# Tuning a minibinder against a nucleoside phosphorylase

The target is pyrimidine/purine nucleoside phosphorylase from Shewanella amazonensis: MKVLENVNVALKANVYFDGKVTSRAIYVGGQKQTIGVVLPGEYEFSTTQPEQMQVTSGSFEVLLPGESQWQTFAEGSTFNLDADVSFSIRATDVAEYLCSYL

The starting binder has 81 residues: GARRPRAGEAAYSIRTRSEEDARRLERFLRRMERRFRVRLLFHDGIAVWVSFPADDRELKREVEEFARRLGARLKPVIPNH

Backbone model:
Amino acid sequence: MKVLENVNVALKANVYFDGKVTSRAIYVGGQKQTIGVVLPGEYEFSTTQPEQMQVTSGSFEVLLPGESQWQTFAEGSTFNLDADVSFSIRATDVAEYLCSYL
Amino acid sequence: GARRPRAGEAAYSIRTRSEEDARRLERFLRRMERRFRVRLLFHDGIAVWVSFPADDRELKREVEEFARRLGARLKPVIPNH
């Protein structure tokens, strides 16, 4: 299990759709990141700036922008998104991520 | 930039089978926007994004019913992950 050290944590999380997705801001060296928990389901994520998603627990299936096939990202893997795009993400079991902004 | 949902709103993506169906859904949503705080956020290919007050179950049901007649469903949008 990976641990982030010397992190400031926002005390209030964003809670979407009765808890199906939660996202909490953290600050590493003053840089905002988020950690999220995703319950089983299929969701559409959108971006306003470039970001990297890292799977920290479980796995996600992801339909990246412009692609027609889902890809599986297991714990420890990453994928990048450009600003102002949307992508589909789904989980069969509870899965978690760390989102960094580029 | 891209439009974003207001505080207290839930957003959904509705992927239709054709551009014609997406335009039908868009027209339906625009007509409803005046009556119920429905917002058209942006159009991505044959998908329509809509937002409205998260606690308005009746409005959600109406949008779901129309989408279902087009063979589509509402997929939750997570704007700030």

The site lies mostly on target strands, where aromatic Tyr16 and Phe45 accompany polar Glu44, Ser46 and Asp84, with Phe17 in an adjoining loop. The binder lays its C-terminal tail here, pairing backbones with target Glu44. All structures and outcomes below come from computation, not experiment.

Each step modifies the current lead, initially the starting binder. Residues belong to the binder unless marked as the target's.

## Step 1

Ala2 has no steady contact; in the tail, Ile78 nestles among target Tyr16, Phe17, Val21, Tyr43 and Phe45, and Pro79 meets target Tyr16. How do p.Ala2Phe, p.Ile78Ala and p.Pro79Phe affect the favourability of binding?

Prediction: It goes up, and this variant becomes the current lead.

Phe2 rests on target Ser46, Asp84 and Val85, Phe79 covers target Ser46 and Thr48, and Ala78 extends the backbone pairing to target Ser46. Added packing and pairing plausibly help, though no substitution can be credited alone.

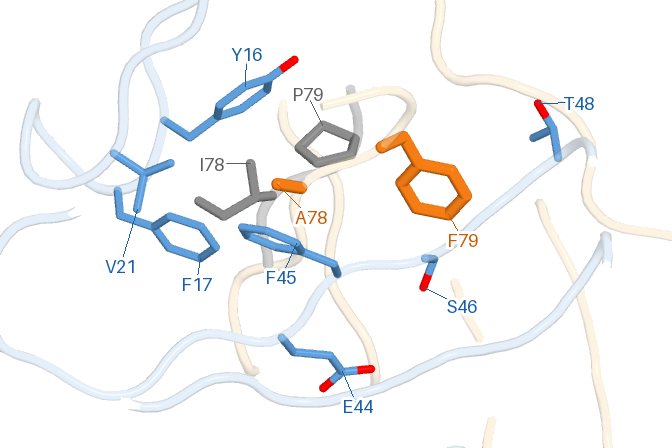
Substitutions p.Ile78Ala and p.Pro79Phe (old side chains gray, new orange), with target Tyr16, Phe45, Ser46 and Thr48 in blue. Each close-up shows one of several predicted models, with close polar atoms joined by dashes; the text goes by what most predictions agree on, which may be fewer bonds.

## Step 2

Loop residue Arg4 touches target Thr48, third-strand Trp49 contacts target Glu44 and Ser86, and helical Glu62 has no steady partner. Do p.Arg4Ala, p.Trp49Tyr and p.Glu62Arg make the association less stable?

Prediction: No, stability is about the same. The current lead stays.

Ala4 largely withdraws, while Tyr49 hydrogen-bonds to target Glu44 and Ser86. One polar aromatic may replace another, or opposing effects may cancel.

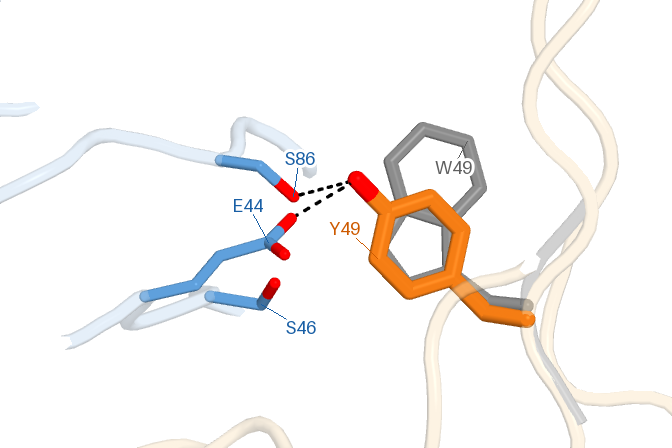
Substitution p.Trp49Tyr beside target Glu44, Ser46 and Ser86.

## Step 3

Phe2 lies against target Asp84 and Val85, and Ala78 pairs with the target strand. In what direction, if any, would p.Phe2Ala and p.Ala78Pro move binding?

Prediction: Sharply downward.

The binder cannot be placed reliably. Proline lacks the amide hydrogen used in strand pairing and alanine lacks the ring, so either could be responsible.

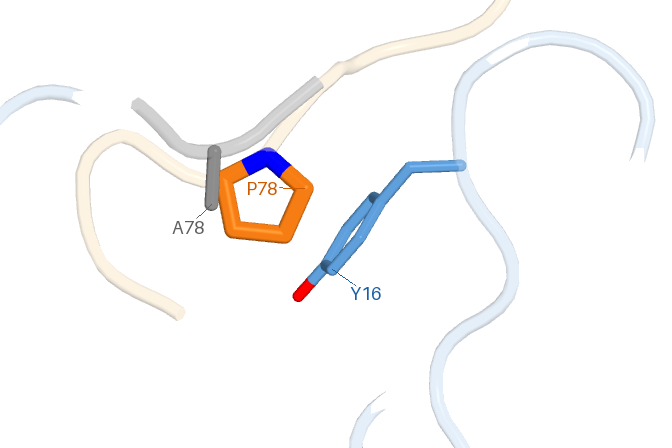
Substitution p.Ala78Pro near target Tyr16, with the old binder overlaid on the new pose.

## Step 4

Ser13, on the first strand, hydrogen-bonds to target Glu44. How does p.Ser13Arg affect the favourability of binding?

Prediction: It probably goes down.

Arg13 forms a salt bridge with target Glu44 while Arg15 loses its own, suggesting that the arginines compete for one carboxylate.

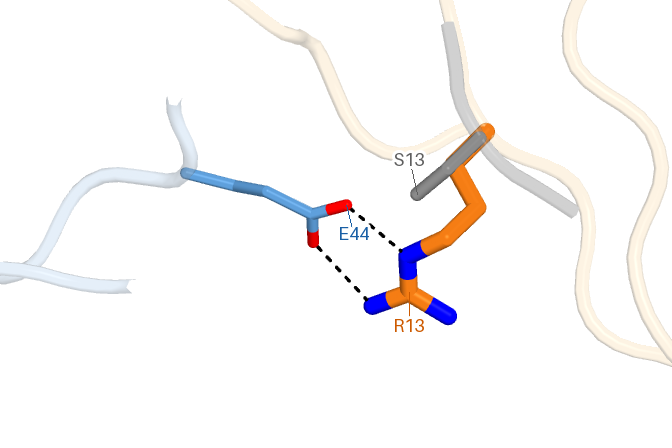
Substitution p.Ser13Arg beside target Glu44.

## Step 5

Phe2 contacts target Asp84, while terminal His81 sits against target Phe45, Met53, Phe87 and Tyr97 and hydrogen-bonds to target Glu51. Do p.Phe2Asp and p.His81Val destabilize the association?

Prediction: Yes, it becomes far less stable.

Asp2 makes no steady contact, perhaps repelled by target Asp84. Val81 keeps the backbone hydrogen bonds but loses target Glu51, Met53 and Phe87. Both losses may contribute.

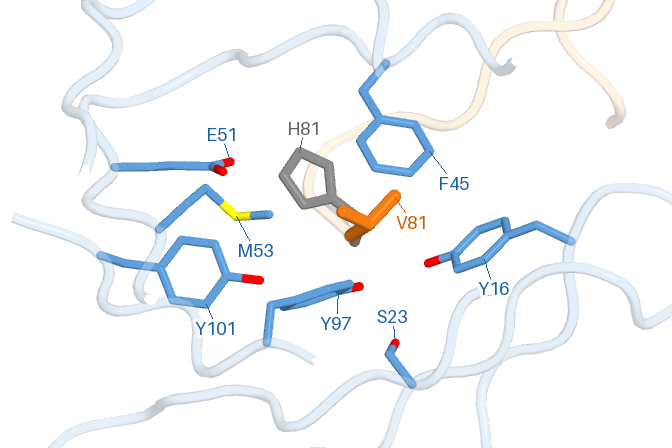
Substitution p.His81Val among target Phe45, Glu51, Met53 and Tyr97.

## Step 6

His81 also bonds through its backbone to target Ser23, Thr34 and Tyr97. Which way, if any, would p.His81Gln move binding?

Prediction: Neither way; it stays roughly put.

The Gln81 backbone bonds to target Asn14 and Tyr101 instead, while Asn80 picks up target Phe45 and Glu51. The tail seems to compensate by rearranging.

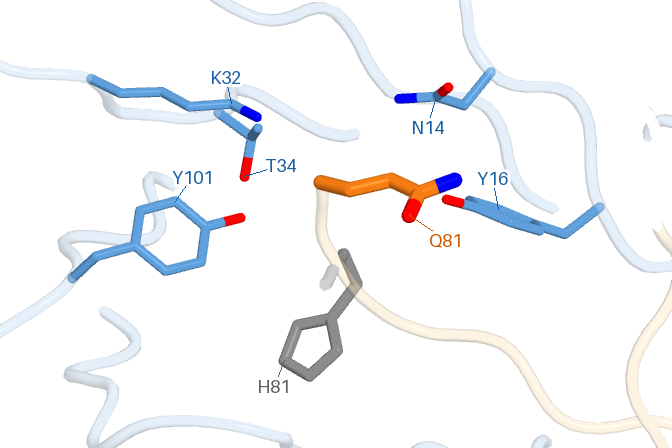
Substitution p.His81Gln near target Asn14, Thr34 and Tyr101, with the old binder overlaid on the new pose.

## Step 7

Lys75 forms a salt bridge with target Glu44, Pro76 touches target Phe17, and His81 lies against target Phe45. How do p.Lys75Asn, p.Pro76Met and p.His81Phe affect the favourability of binding?

Prediction: It falls steeply.

No dependable pose emerges. Losing proline's rigidity or histidine's polarity might matter, but the effects cannot be separated.

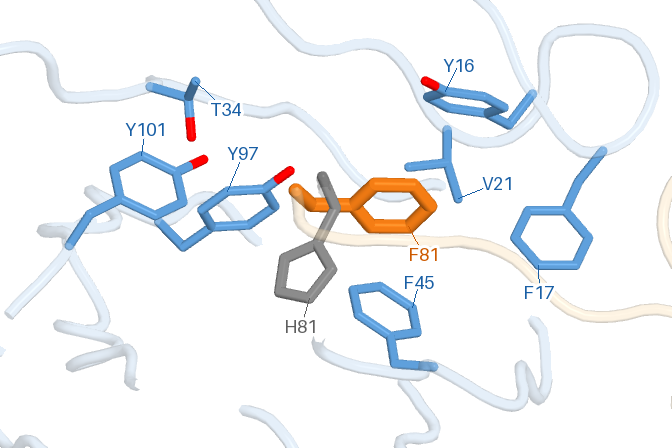
Substitution p.His81Phe among target Tyr16, Phe45 and Tyr97.

## Step 8

Trp49 hydrogen-bonds to target Glu44 and leans on target Ser86. Does p.Trp49Asn make the association less stable?

Prediction: Yes, much less stable.

This substitution alone leaves the binder's placement uncertain. Asparagine can hydrogen-bond, but probably lacks the reach and surface of an aromatic ring.

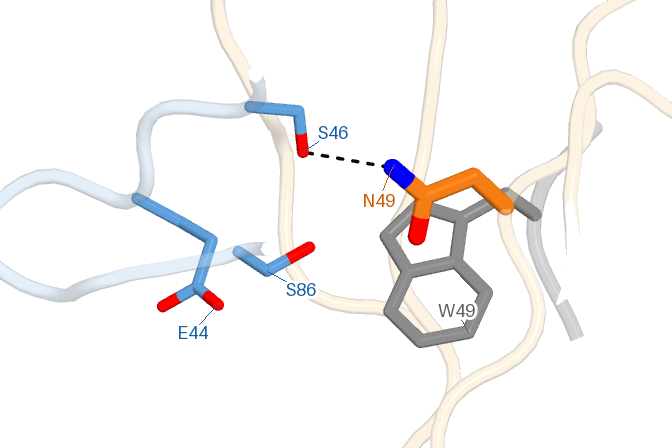
Substitution p.Trp49Asn beside target Glu44, Ser46 and Ser86.

## Step 9

Ala78 and His81 both touch target Phe45. In what direction, if any, would p.Ala78His and p.His81Tyr move binding?

Prediction: Far downward.

The modelled complex is too uncertain to read. Both side chains grow, so crowding of the tail is one possibility.

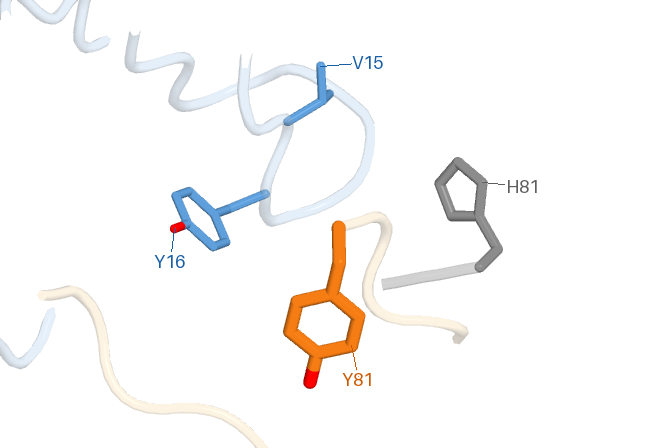
Substitution p.His81Tyr near target Val15 and Tyr16, with the old binder overlaid on the new pose.

## Step 10

N-terminal Gly1 only grazes target Asp84. How does p.Gly1Pro affect the favourability of binding?

Prediction: It is essentially unaffected.

Pro1 remains equally peripheral, which may explain the tolerance, although Arg15 releases target Glu44 and His81 releases target Met53.

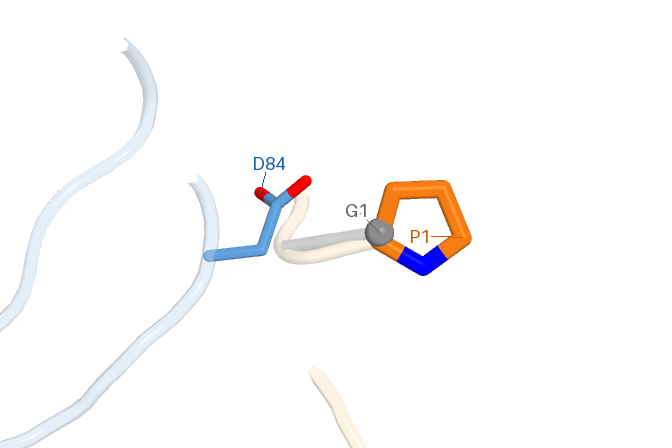
Substitution p.Gly1Pro near target Asp84.

## Step 11

Arg4 rests against target Thr48. Does p.Arg4Ala alone destabilize the association?

Prediction: No, association becomes more stable, making this the current lead.

Ala4 scarcely reaches target Thr48, and the contacts do not explain the gain. Its companion substitutions in step 2 may have masked the benefit.

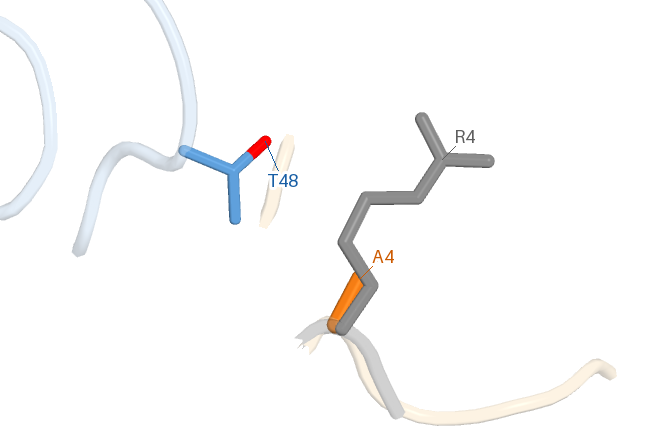
Substitution p.Arg4Ala near target Thr48.

## Step 12

Lys75 now just brushes target Glu44, Ala78 faces the target's aromatic cluster, and Phe79 covers target Ser46 and Thr48. Which way, if any, would p.Lys75Tyr, p.Ala78Ile and p.Phe79Thr move binding?

Prediction: Strongly downward.

Tyr75 meets target Glu42 and Ile78 adds target Val21, but Thr79 makes little contact and Phe2 loses target Asp84. Removing the ring at 79 is a plausible, unisolated cause.

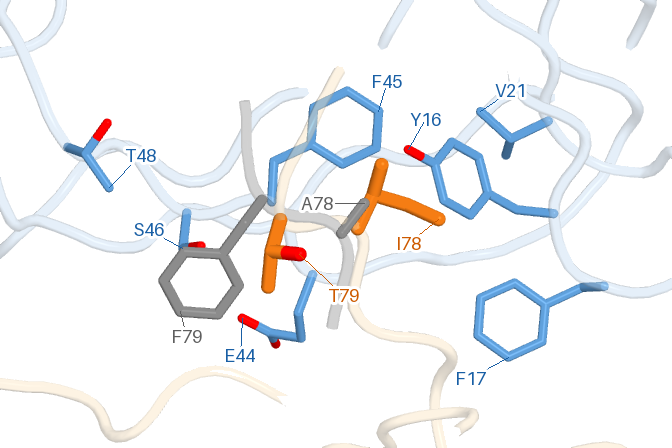
Substitutions p.Ala78Ile and p.Phe79Thr beside target Val21, Phe45, Ser46 and Thr48.

## Step 13

Loop residue Thr16 and second-strand Phe42 lack steady contacts, while Trp49 bonds to target Glu44. How do p.Thr16Val, p.Phe42Arg and p.Trp49Tyr affect the favourability of binding?

Prediction: It hardly changes.

Arg42 hydrogen-bonds to target Ser46, Thr47, Asp84 and Ser86, and Tyr49 to target Glu44 and Ser86. The cost of stripping water from these groups may offset the new bonds.

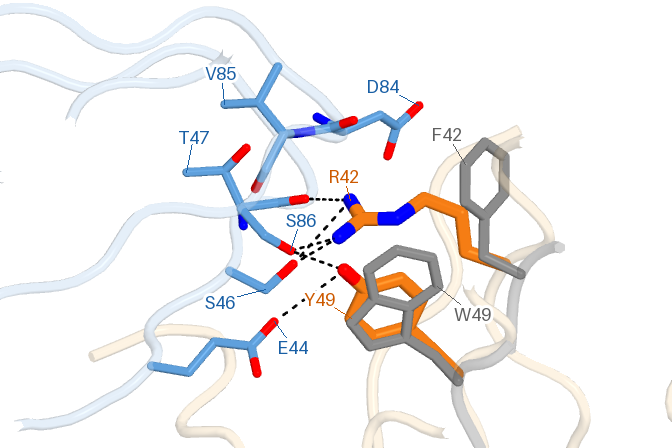
Substitutions p.Phe42Arg and p.Trp49Tyr beside target Glu44, Ser46, Asp84 and Ser86.

## Step 14

Tail residue Val77 lies against target Glu44 and Phe45. Does p.Val77Thr make the association less stable?

Prediction: No, stability is similar.

Thr77, much like valine in shape, hydrogen-bonds to target Glu44 and Ser46. Arg15 and Asn80 lose polar contacts, suggesting an even trade.

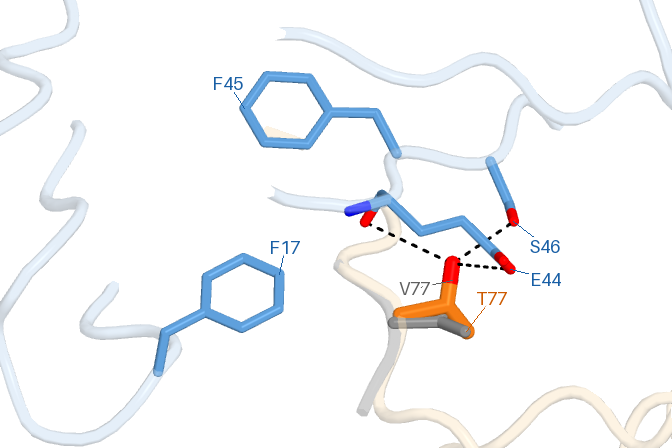
Substitution p.Val77Thr beside target Glu44, Phe45 and Ser46.

## Step 15

Lys75 skims target Glu44, while Val77 and Ala78 touch target Phe45. In what direction, if any, would p.Lys75Asn, p.Val77Thr and p.Ala78Ile move binding?

Prediction: No direction; it stays about level.

Asn75 and Thr77 hydrogen-bond to target Glu44, and Ile78 preserves the backbone pairing. Isoleucine thus seems acceptable, pointing to position 75 or 79 in step 12.

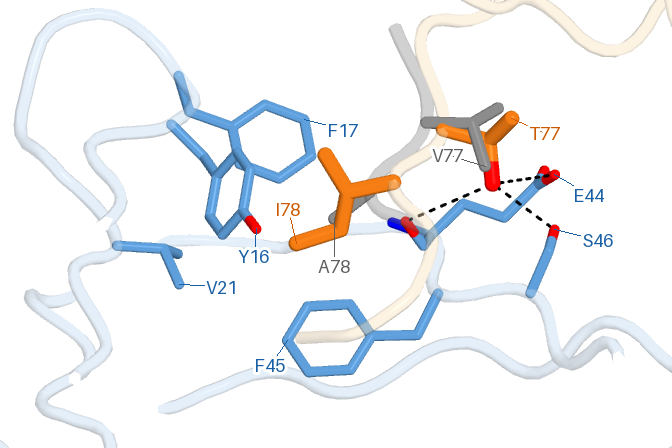
Substitutions p.Val77Thr and p.Ala78Ile beside target Phe17, Glu44, Phe45 and Ser46.

## Step 16

Neither Ala7, in a loop, nor Glu65, in the second helix, steadily touches the target. How do p.Ala7Glu and p.Glu65Arg affect the favourability of binding?

Prediction: It goes up slightly, and this becomes the current lead.

Neither new residue makes a steady contact, though Trp49 regains target Ser86. Any benefit is presumably indirect.

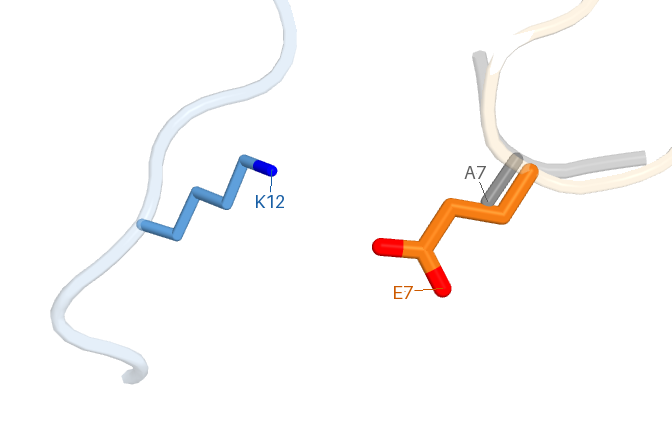
Substitution p.Ala7Glu shown with target Lys12.

## Step 17

Trp49 contacts target Glu44 and Ser86, Ala78 and Asn80 pair with the target backbone, and Asn80 also bonds to target Thr48. Do p.Trp49Leu, p.Ala78Lys and p.Asn80Lys destabilize the association?

Prediction: Yes, severely.

No trustworthy pose results. Losing the ring at 49, putting charge among the target's aromatics, or disrupting the Asn80 bonds could each contribute.

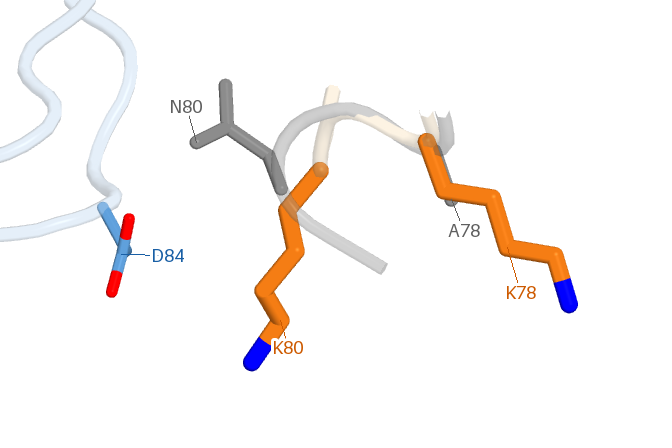
Substitutions p.Ala78Lys and p.Asn80Lys with target Asp84, the old binder overlaid on the new pose.

## Step 18

Pro76 rests on target Phe17, and Val77 on target Glu44 and Phe45. Which way, if any, would p.Pro76Trp and p.Val77Leu move binding?

Prediction: Steeply downward.

The binder finds no well-defined position. Rigid proline and β-branched valine may hold the tail in shape for pairing.

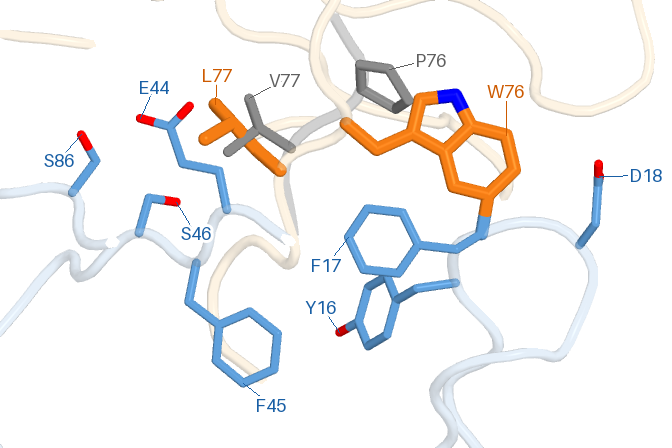
Substitutions p.Pro76Trp and p.Val77Leu beside target Phe17, Glu44 and Phe45.

## What this target wants

The best design of the series comes from step 16: GFRAPREGEAAYSIRTRSEEDARRLERFLRRMERRFRVRLLFHDGIAVWVSFPADDRELKREVERFARRLGARLKPVAFNH

It carries p.Ala2Phe, p.Arg4Ala, p.Ala7Glu, p.Glu65Arg, p.Ile78Ala and p.Pro79Phe, and its predicted binding is far better than the starting binder's.

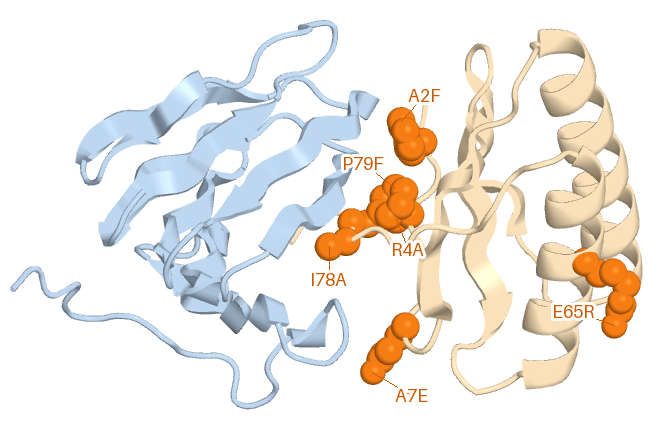
The final complex, with the target pale blue, the binder pale orange and side chains differing from the start as orange spheres.

The predictions favour a tail whose backbone pairs with target Glu44 and Ser46. That tail has proline at 76, valine or threonine at 77, alanine or isoleucine at 78, phenylalanine at 79, asparagine at 80, and histidine or glutamine at 81. Around it, they favour Phe2 against target Asp84 and Val85, alanine over arginine at 4, Ser13 and Arg15 sharing target Glu44, and tryptophan, or perhaps tyrosine, at 49.

They disfavour asparagine at 49 and probably arginine at 13. Combined substitutions also caution against removing the rings at 2 and 79, enlarging 76, placing proline, histidine or lysine at 78, or placing valine, phenylalanine or tyrosine at 81. Extra hydrogen bonds from 42 or 77 bring no clear predicted gain, so preserving backbone pairing and aromatic packing appears to matter more.